Researcher: The target is a universal stress protein. Its site combines an exposed strand with neighbouring helices and loops.

Target sequence: MGKRGSALHVVVGVDGSPSSHAALRWAVQYAELIGGDVVAVAAWELPWAYGWSAPAVDPTFDRTIAEQGLVNQVHEVLGESGAARVRKRLVKGNPVEVLLSEAEGAKALVVGSRGMGGFRRTLLGSVSQQCALHATCPVVIVRATVEVTDSGTQAE

Starting minibinder, 63 residues: HNYKVYIYLEMIFITPEGMTLIIALRSLDEYRETARLFKEMYRRKGKVGYIKRLRRVTVLQPQ

Folding the sequences together gives this model.
């Protein structure tokens, strides 16, 4: 006796980077295959957004801007109908801690290979590496198509 | 002194669109299910290839 797959869900981390947007598109396709839901999760922290010496910004206003940013990104990536099928969660905290916590019980955690610091030369960013090491569900790391398309043969 | 060793399976999957997927898996059951689902996902879109490998990562634990 099993329940319907309504408990199945895929968590995807969204941070504005091209690889996280590729991750979001992929997560939607995967969730459709398995009959599950998508939860788009963004992490935020006040200091990195505004600097330490700027006391004038209301923390509630900063959260509102971040939440709107998450909503806007999901709409930009998936269009209105696609975005309506995705649950959005903005969670305060360190990105790794947030993603690992939100992924408890998920069918998979989907993240981009690199975050907003796209000038680094590594294949994987620290967030994706830490998620791969510590998550309690499968972790799918998505790299956008441009830089790693078949420089060699068809199979690897 | 304590070290924590993580052992997991890694799949590197290249989609017909040229996307690279790196999948970290914790068990043979997860590997089998993931391989089945990903093959199903791309069954009608073209040929796909993947590499699997066992990863061992040793991390010094703070005490």
């Amino acid at each position: 006796m099993g329940k319907r797959g309504s408990a199945l869900h895929v968590v995807v981390g969204v941070d504005g980077s091209p690889s996280s947007h590729a991750a979001l598109r992929w997560a939607v396709q995967y969730a459709e295959l398995i009959g599950g839901d998508v939860v788009a999760v963004a992490a935020w922290e006040l200091p990195w957004a505004y600097g330490w010496s700027a006391p004038a910004v209301d923390p509630t206003f900063d959260r509102t801007i971040a939440e709107q940013g998450l909503v806007n990104q999901v709409h930009e990536v998936l269009g209105e109908s696609g975005a309506a099928r995705v649950r959005k969660r903005l969670v305060k905290g360190n990105p790794v801690e947030v993603l690992l916590s939100e992924a408890e019980g998920a069918k998979a955690l989907v993240v981009g290979s690199r975050g907003m610091g796209g000038f680094r030369r590594t294949l994987l960013g620290s967030v994706s590496q830490q998620c791969a090491l510590h998550a309690t569900c499968p972790v799918v790391i998505v790299r956008a198509t441009v830089e790693v398309t078949d420089s060699g043969t068809q199979a690897e | 002194h304590n070290y924590k060793v993580y052992i997991y399976l890694e799949m590197i999957f290249i989609t017909p669109e040229g996307m690279t997927l790196i999948i970290a898996l914790r068990s043979l059951d997860e590997y089998r299910e993931t391989a089945r689902l990903f093959k199903e996902m791309y069954r009608r879109k073209g040929k796909v290839g993947y590499i699997k490998r066992l990863r061992r990562v040793t991390v010094l634990q703070p005490q």

How do they fit together?

Modeller: The binder's second strand pairs with the target strand from Val139 to Arg143, while its helix lies against target Trp26, Tyr30 and Leu33. All structures and binding outcomes here are computer predictions, not measurements.

Researcher: Call the best design at each point the parent. What about tryptophan in place of the binder's Glu30, which touches target Pro138, and isoleucine in place of Phe38, which touches target Trp26 and Tyr30?

Modeller: That mutant is less likely to bind, by the model. The tryptophan spreads across target Thr136 to Pro138, but the isoleucine misses target Tyr30. Lost aromatic packing may outweigh the added loop contact.

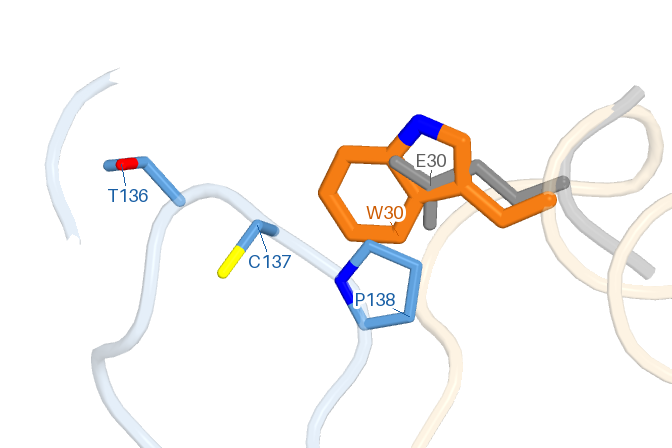
Tryptophan in place of Glu30 beside target Thr136, Cys137 and Pro138, with the old side chain gray, the new orange and the target blue. In every panel, a dashed line is a polar contact in that particular model; the discussion ignores those that don't recur across predictions.

Researcher: And methionine in place of Ala24, which touches target Ala132 and pairs with target Val139?

Modeller: Predicted binding becomes less likely. Methionine reaches target Ile141, but binder Ile22 stops packing there, and binder Val57 leaves target Leu133. The longer side chain probably crowds its neighbours.

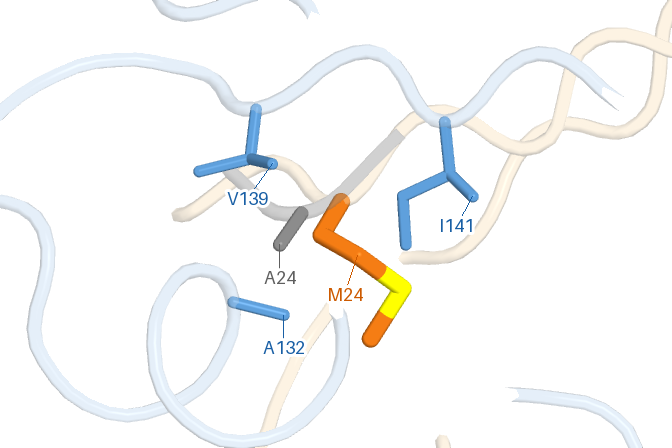
Methionine in place of Ala24, with target Ala132, Val139 and Ile141.

Researcher: Binder Met19 rests on target Val142, and Glu33 forms a salt bridge with target Lys107. Suppose we put tyrosine in place of Met19 and aspartate in place of Glu33?

Modeller: The model rates this less likely to bind. The salt bridge survives, while tyrosine trades target Val142 for Ala144, perhaps a poorer hydrophobic partner. Either substitution could be responsible.

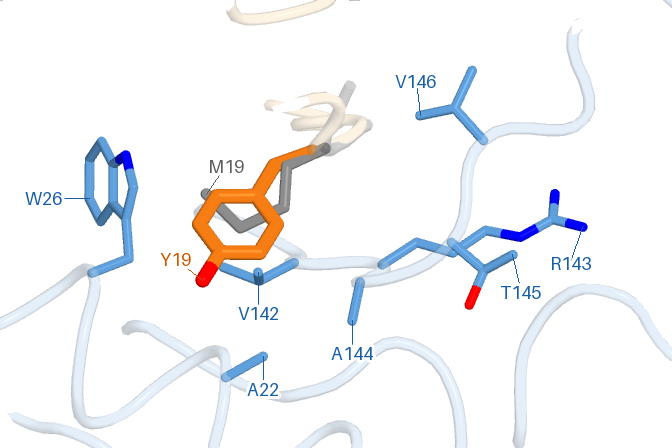
Tyrosine in place of Met19, near target Trp26, Val142 and Ala144.

Researcher: What about isoleucine in place of Leu37, which lies against target Tyr30, Leu33 and Ile34?

Modeller: It is about as likely to bind, by the model, and the parent stays. Isoleucine misses target Leu33, but the remaining hydrophobic contacts seem sufficient.

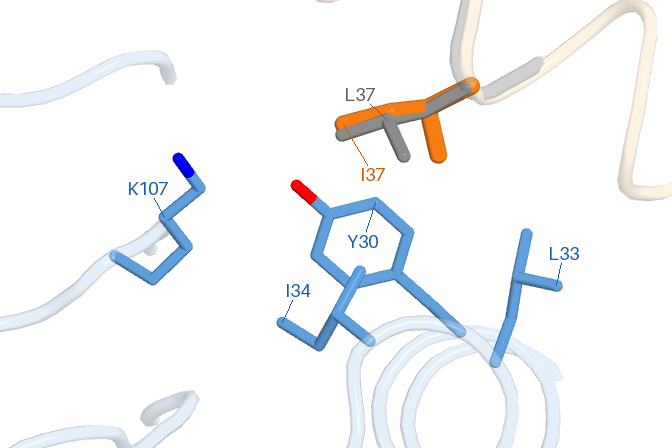
Isoleucine in place of Leu37, with target Tyr30, Leu33, Ile34 and Lys107.

Researcher: And glycine in place of Met19, on target Val142, with isoleucine in place of Ala24, on target Ala132?

Modeller: This mutant is predicted less likely to bind. Glycine, lacking a side chain, only grazes target Arg143 and Thr145. Isoleucine keeps its backbone bond and adds packing on target Val139. Lost packing at 19 or extra bulk at 24 could explain it.

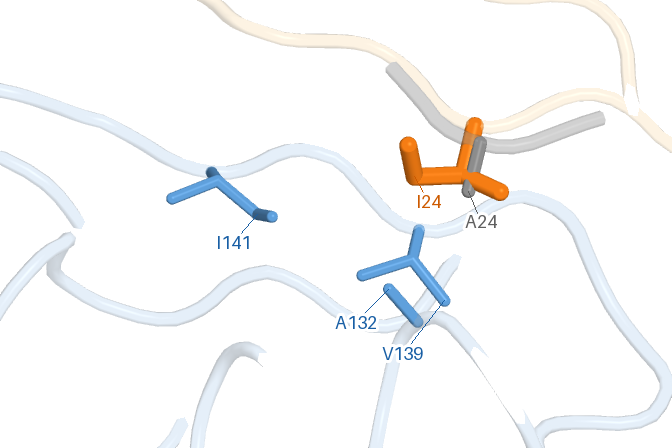
Isoleucine in place of Ala24, with target Ala132, Val139 and Ile141.

Researcher: How about isoleucine in place of Met19, again on target Val142, and phenylalanine in place of Tyr31, a helix residue with no lasting target contact?

Modeller: By the model, it is more likely to bind, and it becomes the parent. Isoleucine just brushes target Val142, Arg143 and Thr145, and phenylalanine stays off the interface, so the contacts don't explain the gain.

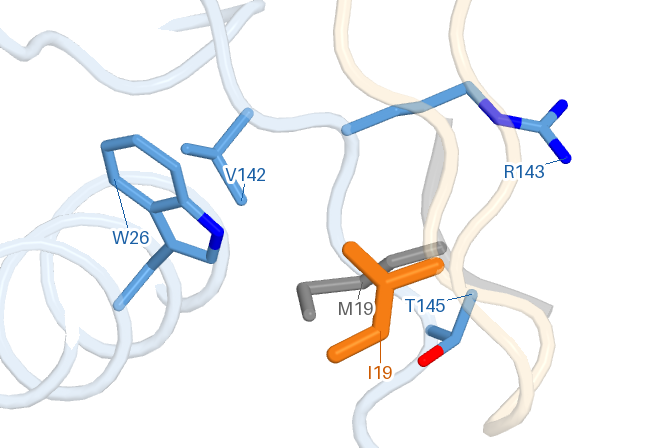
Isoleucine in place of Met19, with target Trp26, Val142, Arg143 and Thr145.

Researcher: In this parent, loop residue Arg26 grazes target Ala135, and Phe38 meets target Trp26 and Tyr30. What happens with leucine in place of each?

Modeller: Binding is far less likely, according to the model. It cannot place the binder reliably, so there are no contacts to interpret.

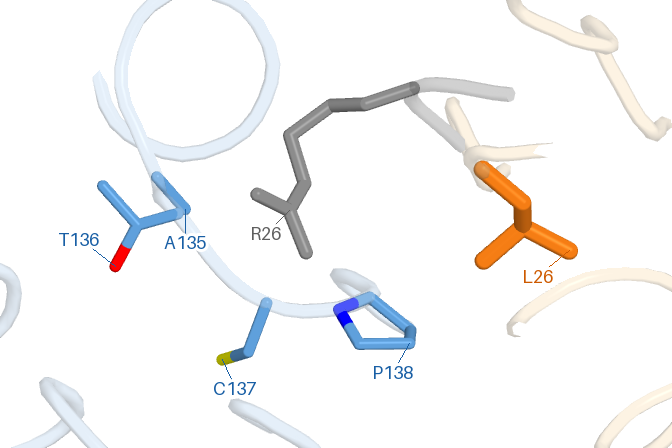
Leucine in place of Arg26, with target Ala135 to Pro138.

Researcher: What about methionine in place of Ile19, which skims target Val142, and valine in place of Ile23, which sits on target Val140?

Modeller: The prediction is that binding becomes more likely, making this the parent, with Phe31 retained. Methionine adds a faint contact with target Trp26, and valine still meets target Val140. The smaller branched residue may fit the paired strands better, though its effect isn't isolated.

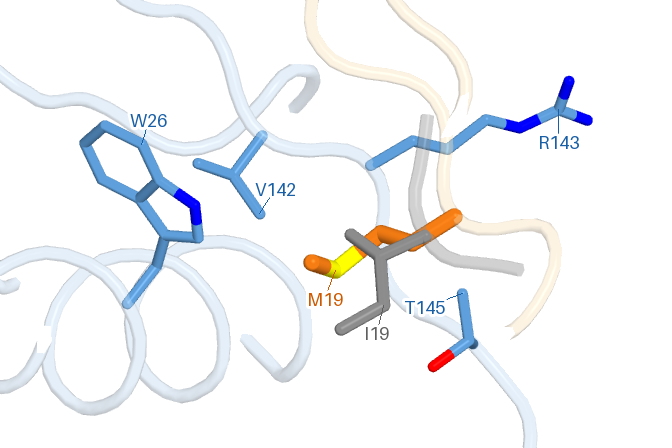
Methionine in place of Ile19, with target Trp26, Val142, Arg143 and Thr145.

Researcher: Take leucine in place of Thr20, whose backbone bonds to target Arg143, and tyrosine in place of Glu30, on target Pro138.

Modeller: That is less likely to bind, by the model. Leucine adds packing on target Arg143, and tyrosine on target Cys137. Binder Arg26, however, moves its hydrogen bonding from the backbone of target Thr136 to that of Leu133 and Ala135. The ring may compete with it for the loop.

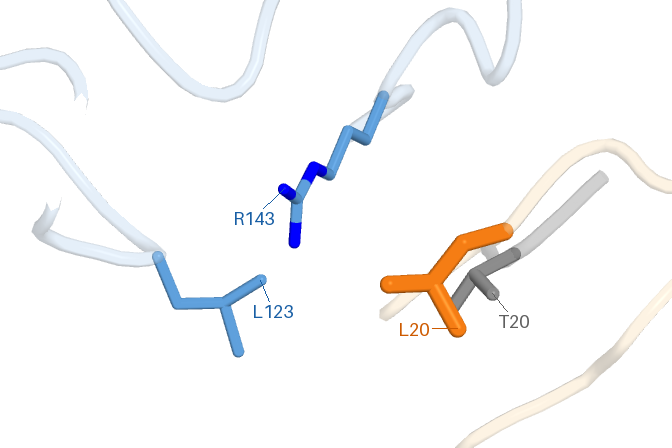
Leucine in place of Thr20, with target Leu123 and Arg143.

Researcher: And phenylalanine in place of Leu21, against target Trp26 and Val142, with aspartate in place of Glu33, the partner of target Lys107?

Modeller: The model finds this far less likely to bind. Phenylalanine keeps leucine's partners, but the salt bridge disappears, binder Leu37 loses target Ile34, and binder Phe38 loses target Tyr30. The larger ring may wedge the helix away, and the shorter acid may contribute.

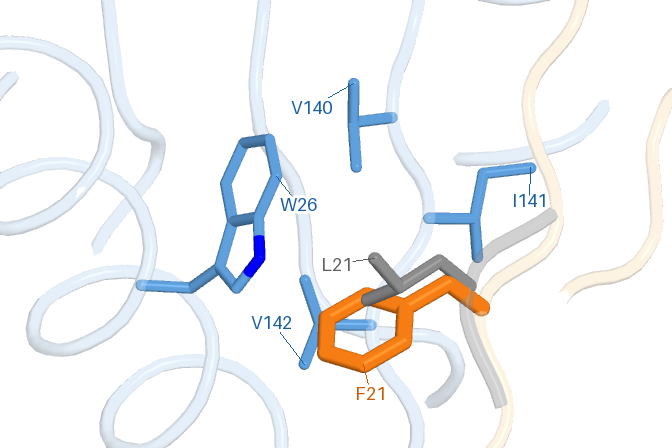
Phenylalanine in place of Leu21, with target Trp26 and Val140 to Val142.

Researcher: What of methionine in place of Ile22, which pairs with and leans on target Ile141, plus arginine in place of Leu25, on target Pro138?

Modeller: Far less likely to bind, the model says. Methionine keeps the backbone bond but turns to target Leu124, while arginine still touches target Pro138. The binder shifts, and its Arg26 loses target Thr136 and Cys137. Together, the substitutions seem to unseat the strand.

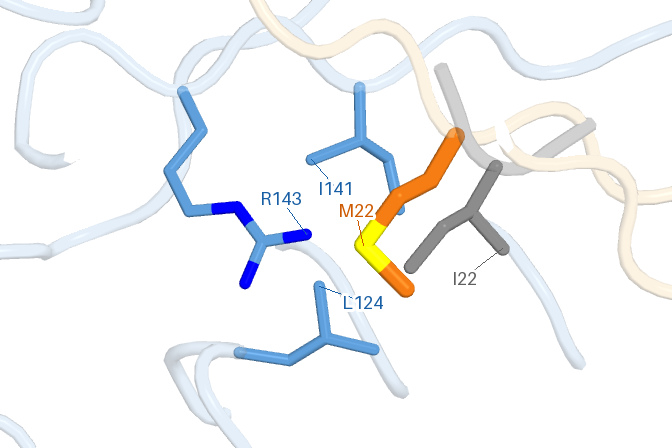
Methionine in place of Ile22, with target Leu124, Ile141 and Arg143.

Researcher: The parent's Arg26 bonds to the backbone of target Thr136 and touches Cys137. How about phenylalanine in its place, with leucine in place of Phe38, on target Trp26 and Tyr30?

Modeller: The mutant comes out less likely to bind in the model. Leucine keeps both aromatic partners, but the new phenylalanine only skims the target. Its ring cannot donate arginine's hydrogen bond, a plausible cost.

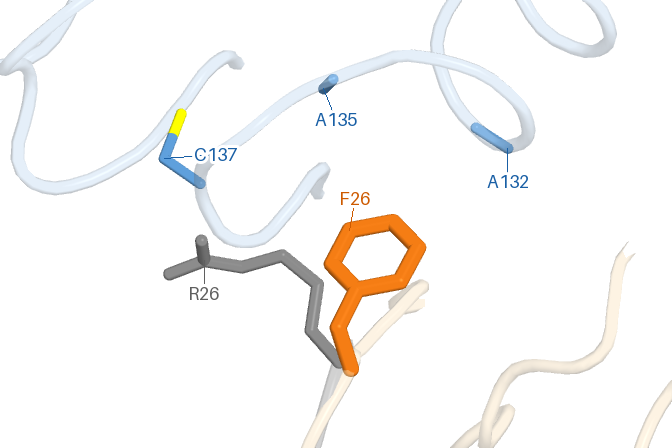
Phenylalanine in place of Arg26, near target Ala132, Ala135 and Cys137, with the old binder overlaid on the new pose.

Researcher: And valine in place of Leu25, on target Pro138, with arginine in place of Leu37, on target Tyr30, Leu33 and Ile34?

Modeller: The predicted likelihood of binding is about the same, so the parent stays. Both positions keep their partners, and binder Arg26 switches to the backbone of target Ala132 and Ala135. The new arginine's hydrocarbon stem probably stands in for leucine, despite the like charge of target Lys107 nearby.

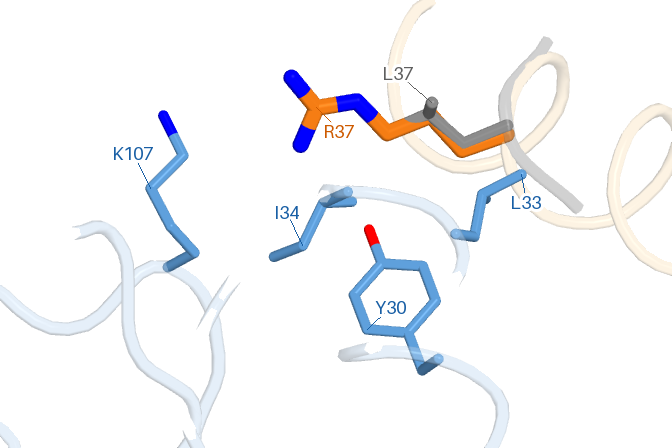
Arginine in place of Leu37, with target Tyr30, Leu33, Ile34 and Lys107.

Researcher: Consider serine in place of Met19, lightly touching target Trp26 and Val142, and methionine in place of Arg26, bonded to target Thr136.

Modeller: Modelled binding is far less likely. Serine bonds to the backbone of target Thr145 and Val146, and methionine meets target Pro138. The binder slides, with its Leu21 replacing Thr20 as the partner of target Arg143. This suggests the strand has slipped out of register.

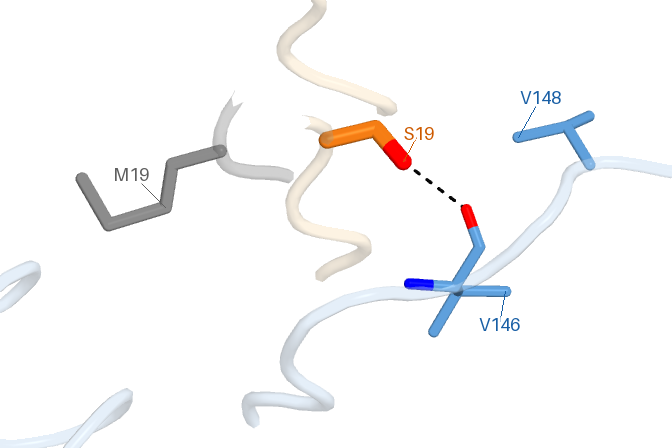
Serine in place of Met19, near target Val146 and Val148, with the old binder overlaid on the new pose.

Researcher: What about tyrosine in place of Leu21, against target Trp26 and Val142, and proline in place of Arg26, at target Thr136?

Modeller: The model makes it far less likely to bind. Both still touch those partners, but proline cannot donate the hydrogen bond. Binder Thr20 also loses its bond to target Arg143, and binder Phe38 leaves target Tyr30. Crowding at 21 and a lost loop anchor may both matter.

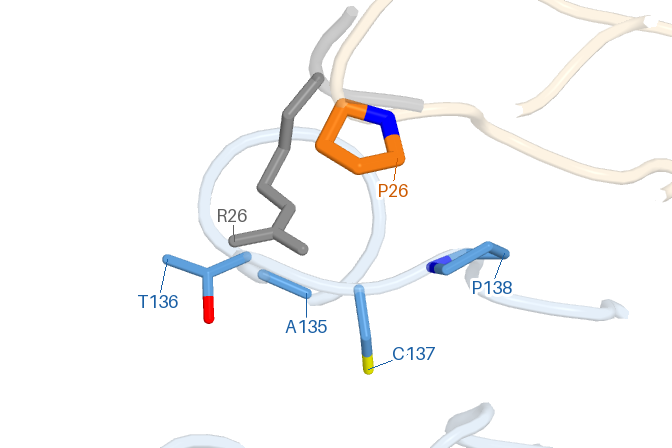
Proline in place of Arg26, with target Ala135 to Pro138.

Researcher: And phenylalanine in place of Val23, on target Val140, with valine in place of Tyr42, which hydrogen-bonds to target Trp26?

Modeller: This pair leaves the design far less likely to bind, by the model. Valine makes no lasting target contact. Phenylalanine reaches target Trp26, while binder Ile22 loses packing on target Ile141 and binder Phe38 on target Tyr30. Overfilling and the missing bond are both plausible causes.

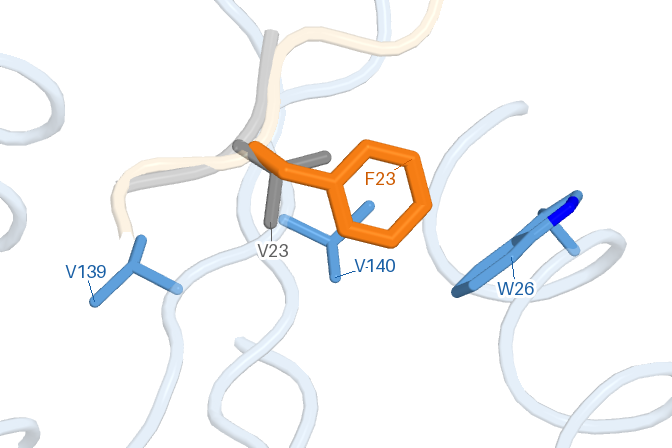
Phenylalanine in place of Val23, with target Trp26, Val139 and Val140.

Researcher: How about glutamine in place of Lys45, a helix residue without a stable target contact?

Modeller: It is predicted more likely to bind and becomes the parent. Glutamine hydrogen-bonds to target Gln29, and binder Met41 and Arg44 take over from Glu40 against target Leu33. The amide, which can donate and accept hydrogen bonds, probably helps seat this part of the helix.

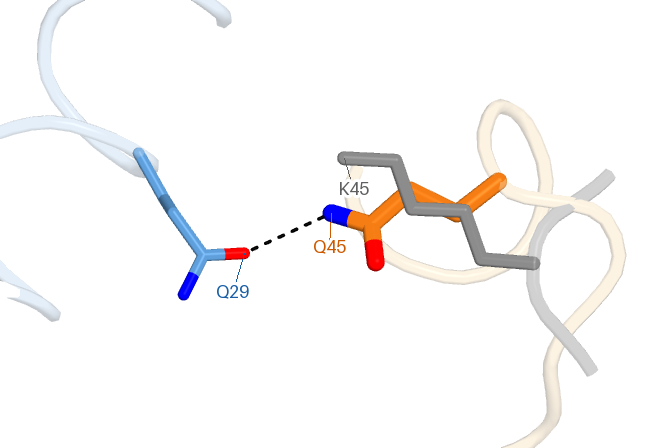
Glutamine in place of Lys45, near target Gln29, with the old binder overlaid on the new pose.

Researcher: Which design ranks highest overall?

Modeller: That one, with valine in place of Ile23, phenylalanine in place of Tyr31 and glutamine in place of Lys45. By the model, it is far more likely to bind than the start, and its interface is confidently predicted.

Its sequence: HNYKVYIYLEMIFITPEGMTLIVALRSLDEFRETARLFKEMYRRQGKVGYIKRLRRVTVLQPQ

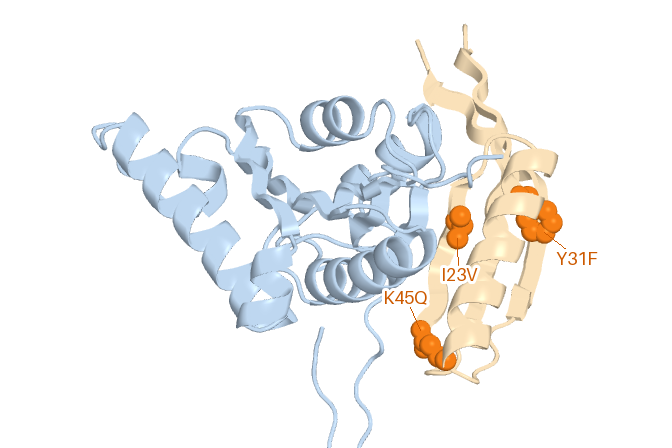
The final complex, with the target pale blue, the binder pale orange and side chains that differ from the start as orange spheres.

Researcher: So what does this target want from a binder?

Modeller: The predictions favor a strand whose residues 20, 22 and 24 pair with target Arg143, Ile141 and Val139. It carries modest hydrophobic side chains: Leu21 against target Trp26 and Val142, Ile22 on target Ile141, Val23 on target Val140, and small Ala24. Just beyond, binder Arg26 donates a hydrogen bond to the target loop.

On the binder helix, they favor Phe38 and Met41 covering target Trp26 and Tyr30, with polar Tyr42 and Gln45 bonding to target Trp26 and Gln29. Binder position 37 tolerates isoleucine or arginine.

They disfavor bulk at binder position 24, aromatic rings at 21, 23 or 30, and replacing Arg26. Only the first was examined alone, so the others are less certain.